Designing a minibinder against a HigA antidote protein

A tryptophan, set in a helix near a glutamine and a methionine, is the most distinctive residue of this site on the HigA family addiction module antidote protein from Undibacterium.

Target sequence: MKNKPIERDPNRKPTHPGEILKENVLPELRISQAALAKKLNVSRYTISKILQAKASLNAEISVALEAHVGSTAEQWMRMQIAHDLWVARRSAKLY

Starting minibinder, 75 residues: SPSSEEVLNIPANVDEEELESIKRLLEAGATVEVYEDKNGNLTVIFYDKEGNILAAYFVDPQTGVGIRVKTESSQ

All structures and binding effects here come from computation, not measurement. Each mutant is built on and compared with the parent, meaning the best design so far.

1. Q: Is V34->Q + G40->Y + L42->I predicted to be favourable or unfavourable for binding? A: Neither; it looks neutral. The mutations lie in the binder's first two strands. Neither this mutant nor the starting design can be placed reliably on the target, so no contacts explain the result. The starting design remains the parent.

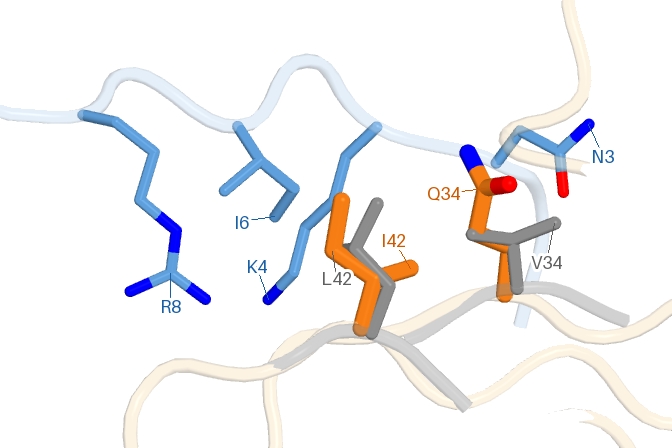
V34->Q + L42->I, with old side chains in gray, new ones in orange, and target N3, K4, I6 and R8 in blue. Throughout, dashed lines are the polar contacts of just the one model drawn; some don't hold up in repeat predictions, and the text doesn't count them.

2. Q: How does D15->L + R68->L + V69->P look for binding? A: Poor; predicted binding deteriorates. The binder loses charges in a loop and its fourth strand, and its placement stays uncertain. Proline, which lacks a backbone NH, may disturb that strand, but its effect is not isolated.

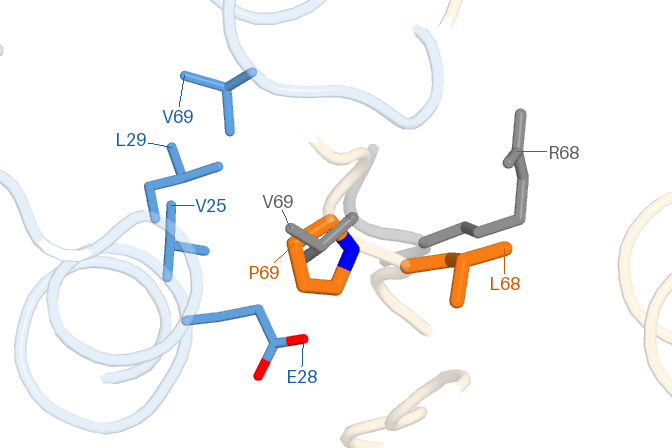
R68->L + V69->P, with target V25, E28, L29 and V69.

3. Q: In what direction, if any, would D15->K move binding to the target? A: Downward, by prediction. This reverses a charge in a binder loop. Both mutants lacking the aspartate fare worse, hinting that the acid is useful, though neither offers dependable contacts to show why.

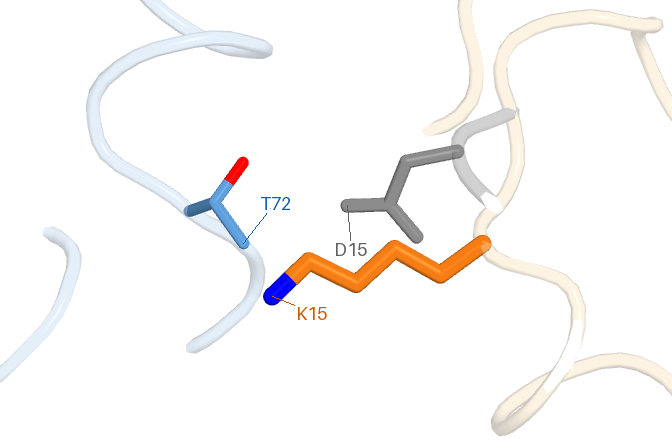
D15->K, with target T72.

4. Q: Would S73->L help or hurt the interaction with the target? A: Help, as modelled. The binder now takes a definite position, with L73 in its tail resting against target K39. Leucine plausibly offers the hydrocarbon stretch of that lysine more nonpolar surface than serine can. This mutant becomes the parent.

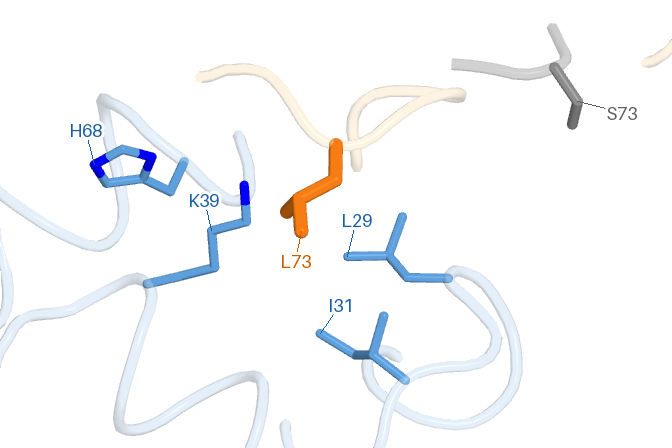
S73->L, with target L29, I31, K39 and H68.

5. Q: Is the E5->D + N41->E mutant expected to bind the target worse? A: Yes, far worse. Binder E5, in the first helix, has no lasting contact, but N41 in the second strand hydrogen-bonds to target R12, T15 and E19. The mutant has no reliable placement. Replacing a compact, neutral hydrogen-bond donor with a longer acid beside target E19 is a likely cause.

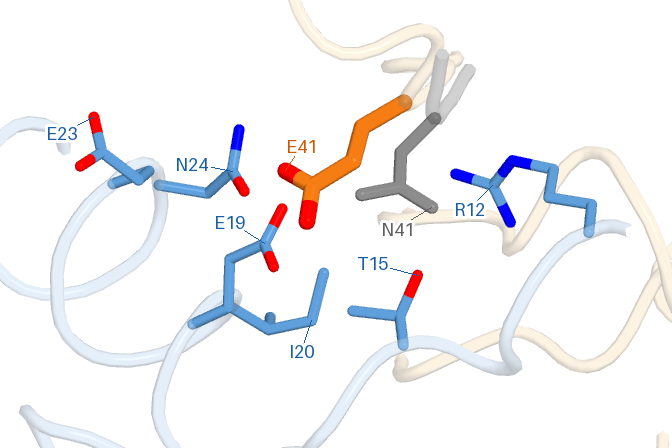
N41->E, with target R12, T15, E19 and I20.

6. Q: State whether N41->Y + V65->W is favourable or unfavourable for predicted binding. A: Strongly unfavourable. In the parent, N41 makes its hydrogen bonds while V65, in the fourth strand, lies against target R78 and M79. With both enlarged, the docking becomes uncertain. Either aromatic ring may be too bulky, and tyrosine is unlikely to reproduce the amide's bonds.

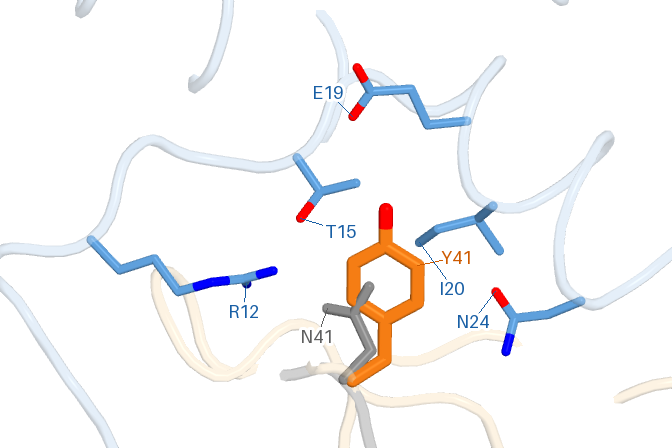
N41->Y, with target R12, T15, E19 and N24.

7. Q: How does Q62->E + L73->P look for binding? A: Very poor; computed binding deteriorates sharply. The parent's loop residue Q62 sits against target D9, R12 and P14, and its L73 against target K39. The mutant finds no settled position. Glutamate may be repelled by target D9, and proline may undo the leucine's packing.

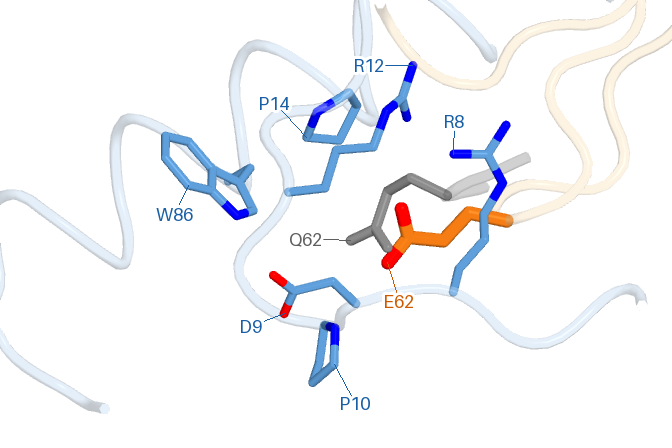
Q62->E, with target D9, P10, R12 and P14.

8. Q: In what direction, if any, would D60->P + I67->L + K70->R move predicted binding? A: Steeply downward. Binder D60, in the third strand, forms a salt bridge with target R12 and bonds to the backbone of target T15. Binder I67 covers target S71, Q75, W76 and M79, while binder K70 hydrogen-bonds to the target backbone at A67 and V69. The mutant cannot be placed with confidence. Proline cannot supply the salt bridge, but any of the three mutations could contribute.

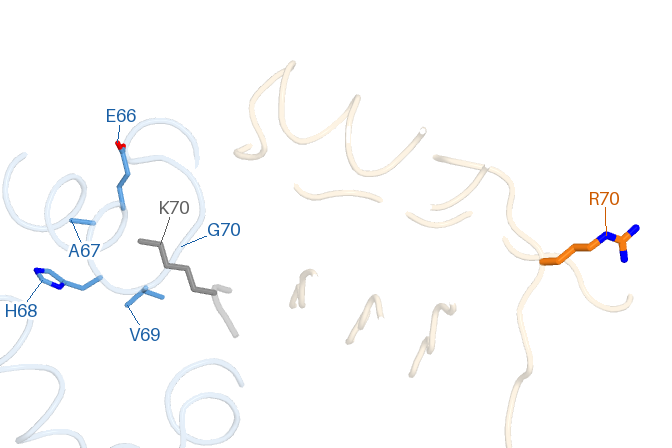
K70->R, with target A67, H68, V69 and G70.

9. Q: Would S74->L help or hurt the interaction with the target? A: Help greatly, the prediction says. The tail serine only grazes target A67, whereas leucine leans on target E28. Binder L73 gains contact with target V69, and binder K70 trades its hydrogen bond to target A67 for packing. Two adjacent leucines probably seat the tail more firmly. This is the new parent.

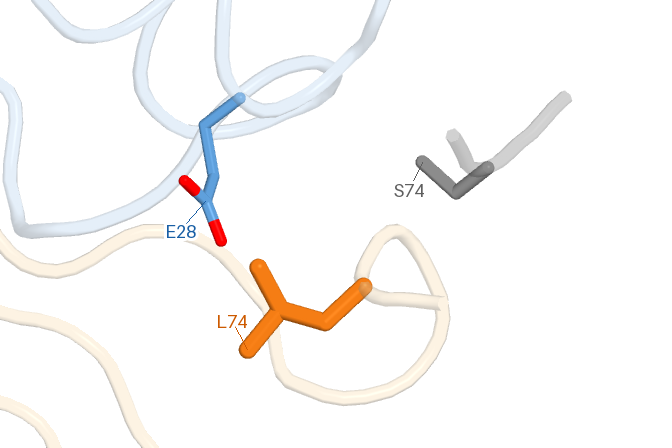
S74->L, with target E28.

10. Q: Is the A12->E + L42->F + D60->S mutant going to bind the target worse? A: Yes, it is predicted to be much worse. Binder position 12 makes no steady contact, and position 42 meets target I6 with either side chain. Binder S60 hydrogen-bonds to target T15 but loses the salt bridge to R12, and nearby binder Q62 and T63 lose contacts with target R12 and P14. The missing charge is a plausible cause, as with proline at position 60.

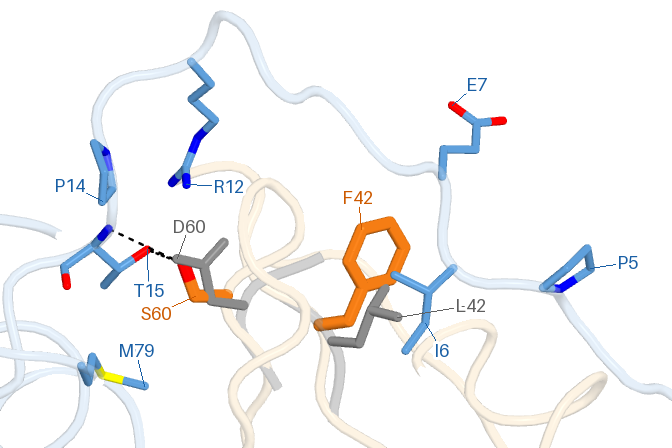
L42->F + D60->S, with target I6, R12, P14 and T15.

11. Q: State whether A56->L + G66->A + R68->K is favourable or unfavourable for binding. A: Favourable, as computed. In the binder's third strand, L56 reaches target E28, where alanine had no regular partner. Binder positions 66 and 68 keep their backbone hydrogen bonds to target Q75 and S71. The added packing may explain the gain, though no mutation is tested alone. All three pass into the parent.

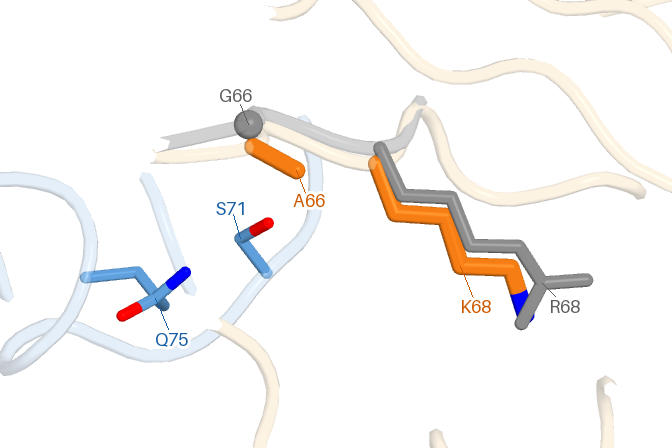
G66->A + R68->K, with target S71 and Q75.

12. Q: How does N13->D + I67->L + L73->S look for binding? A: Very poor; modelled binding falls a long way. Binder position 13 loses its backbone hydrogen bond to target Q75, while L67 keeps isoleucine's partners and adds target S71. Binder S73 exchanges packing against target L29 and V69 for a bond to the H68 backbone. Hydrogen bonds to target E19 and N24 also vanish, so the damage may extend beyond the tail.

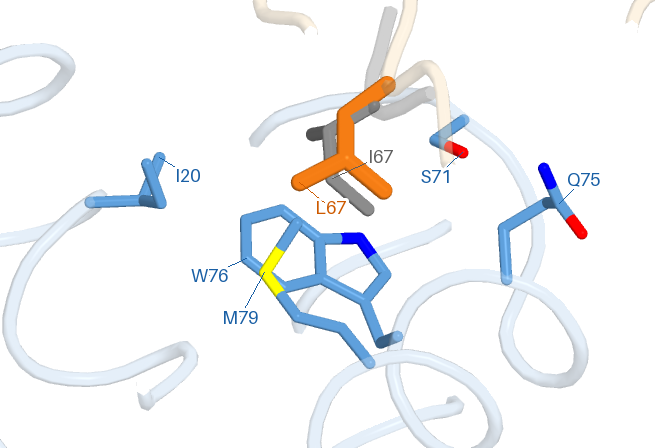
I67->L, with target I20, S71, Q75, W76 and M79.

13. Q: In what direction, if any, would N41->E + V69->E + L74->Y move binding? A: Far downward, in the prediction. The parent's N41 bonds to target T15 and E19, while its V69 and L74 only brush the surface around target L29. The mutant loses any clear placement. An acid at position 41 is again suspect, though charge or bulk near that largely nonpolar patch could also cost.

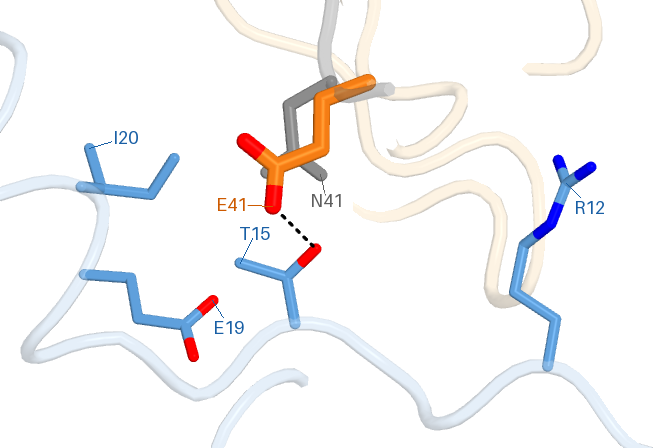
N41->E, with target R12, T15, E19 and I20.

14. Q: Would A12->S + E50->D help or hurt the modelled interaction? A: Neither, really. Both binder positions lie in loops, with no persistent target contact before or after, which fits the lack of effect. The parent is kept.

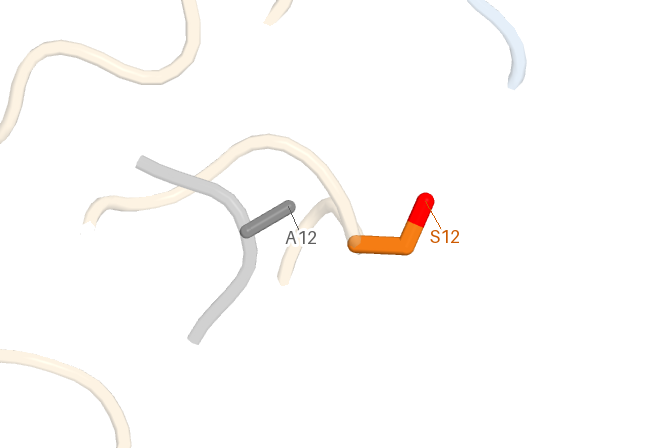
A12->S, with no target residue near enough to draw.

15. Q: Is the E36->R mutant predicted to bind the target worse? A: No, about equally. Neither side chain at this first-strand position engages the target steadily, which probably explains why a charge reversal is tolerated. The mutation is not retained.

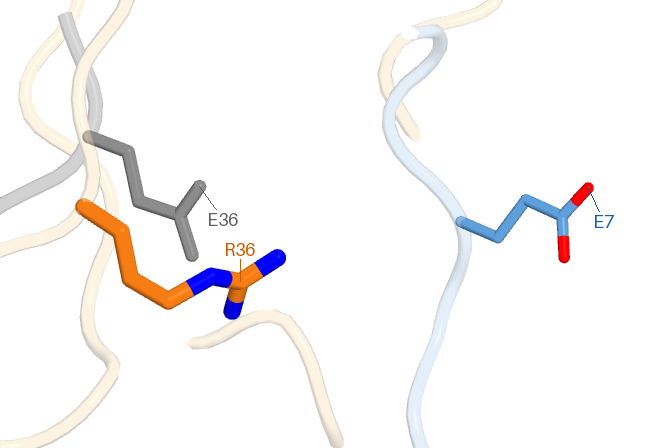
E36->R, with target E7.

16. Q: State whether L56->F + K68->H is favourable or unfavourable for binding. A: Highly unfavourable, by prediction. Binder F56 still meets target E28. Binder H68 keeps the backbone bonds to target S71 while adding side-chain bonds there and packing against target G70 and S71. These contacts do not explain the drop; the rigid rings may simply fit less comfortably.

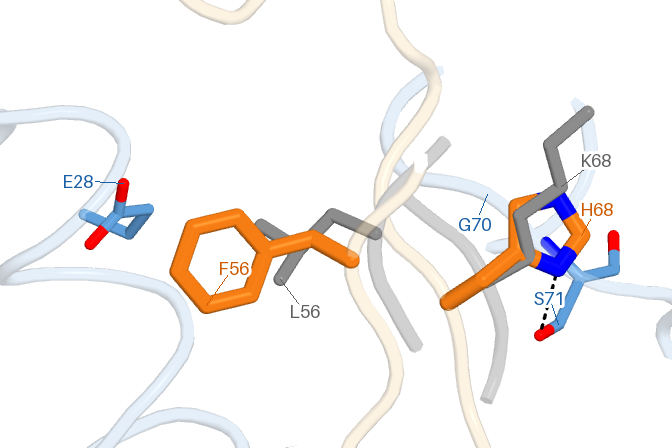
L56->F + K68->H, with target E28, G70 and S71.

17. Q: How does P11->F + A12->S look for binding? A: Very promising: predicted binding improves greatly. Neither loop position holds a target contact before or after, but binder V14 now rests on target Q75 and binder D15 forms a salt bridge with target R78. Replacing proline may let the loop rearrange. The neutral result of mutant 14, which includes A12->S, points toward P11->F, although the two could act together. Both are kept.

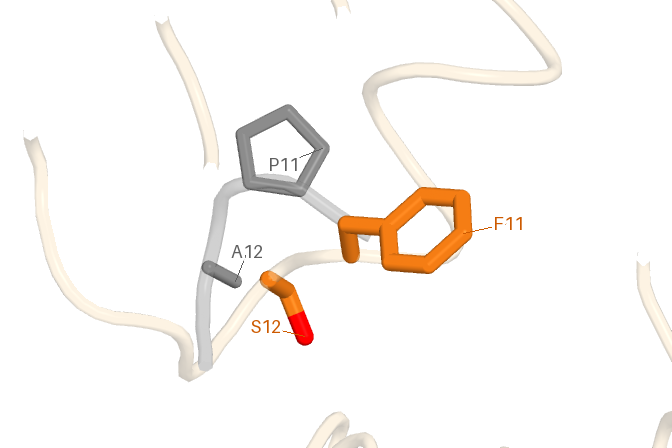
P11->F + A12->S, with no target residue near enough to draw.

The best design overall is mutant 17, which carries P11->F + A12->S + A56->L + G66->A + R68->K + S73->L + S74->L and is predicted to bind far better than the start.

Final sequence: SPSSEEVLNIFSNVDEEELESIKRLLEAGATVEVYEDKNGNLTVIFYDKEGNILALYFVDPQTGVAIKVKTELLQ

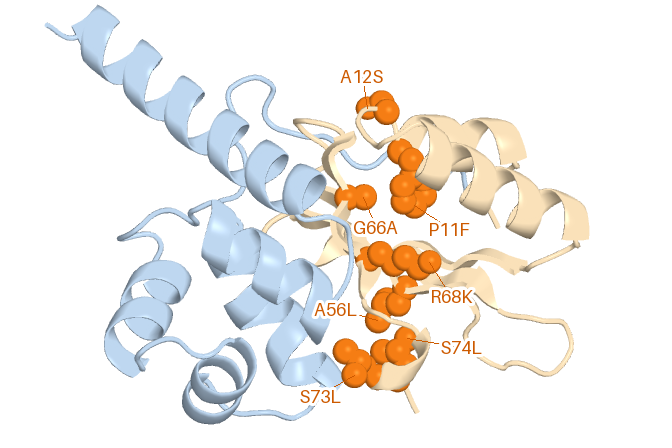
The whole final complex, with the target in pale blue, the binder in pale orange, and side chains that differ from the start as orange spheres.

The predictions favour a binder that pairs a precise polar cluster with nonpolar packing. The polar cluster calls for a compact amide at binder position 41, bonding to target R12, T15 and E19, and an acid at position 60 opposite target R12. A second acid, binder D15, pairs with target R78.

For packing, they favour binder V65 and I67 over the target helix bearing W76 and M79, with the same strand's backbone bonding to target S71 and Q75. Binder F58, never varied, covers target I20, N24 and V25. Leucines at binder positions 56, 73 and 74 suit the patch formed by target E28, L29 and V69, with single mutations supporting the last two.

The changes to avoid, all inferred from combined mutations, are an acid or a large ring at binder position 41, loss of the acid at 60, proline or serine at 73, leucine at 67, and aromatic rings at 56, 65, 68 or 74.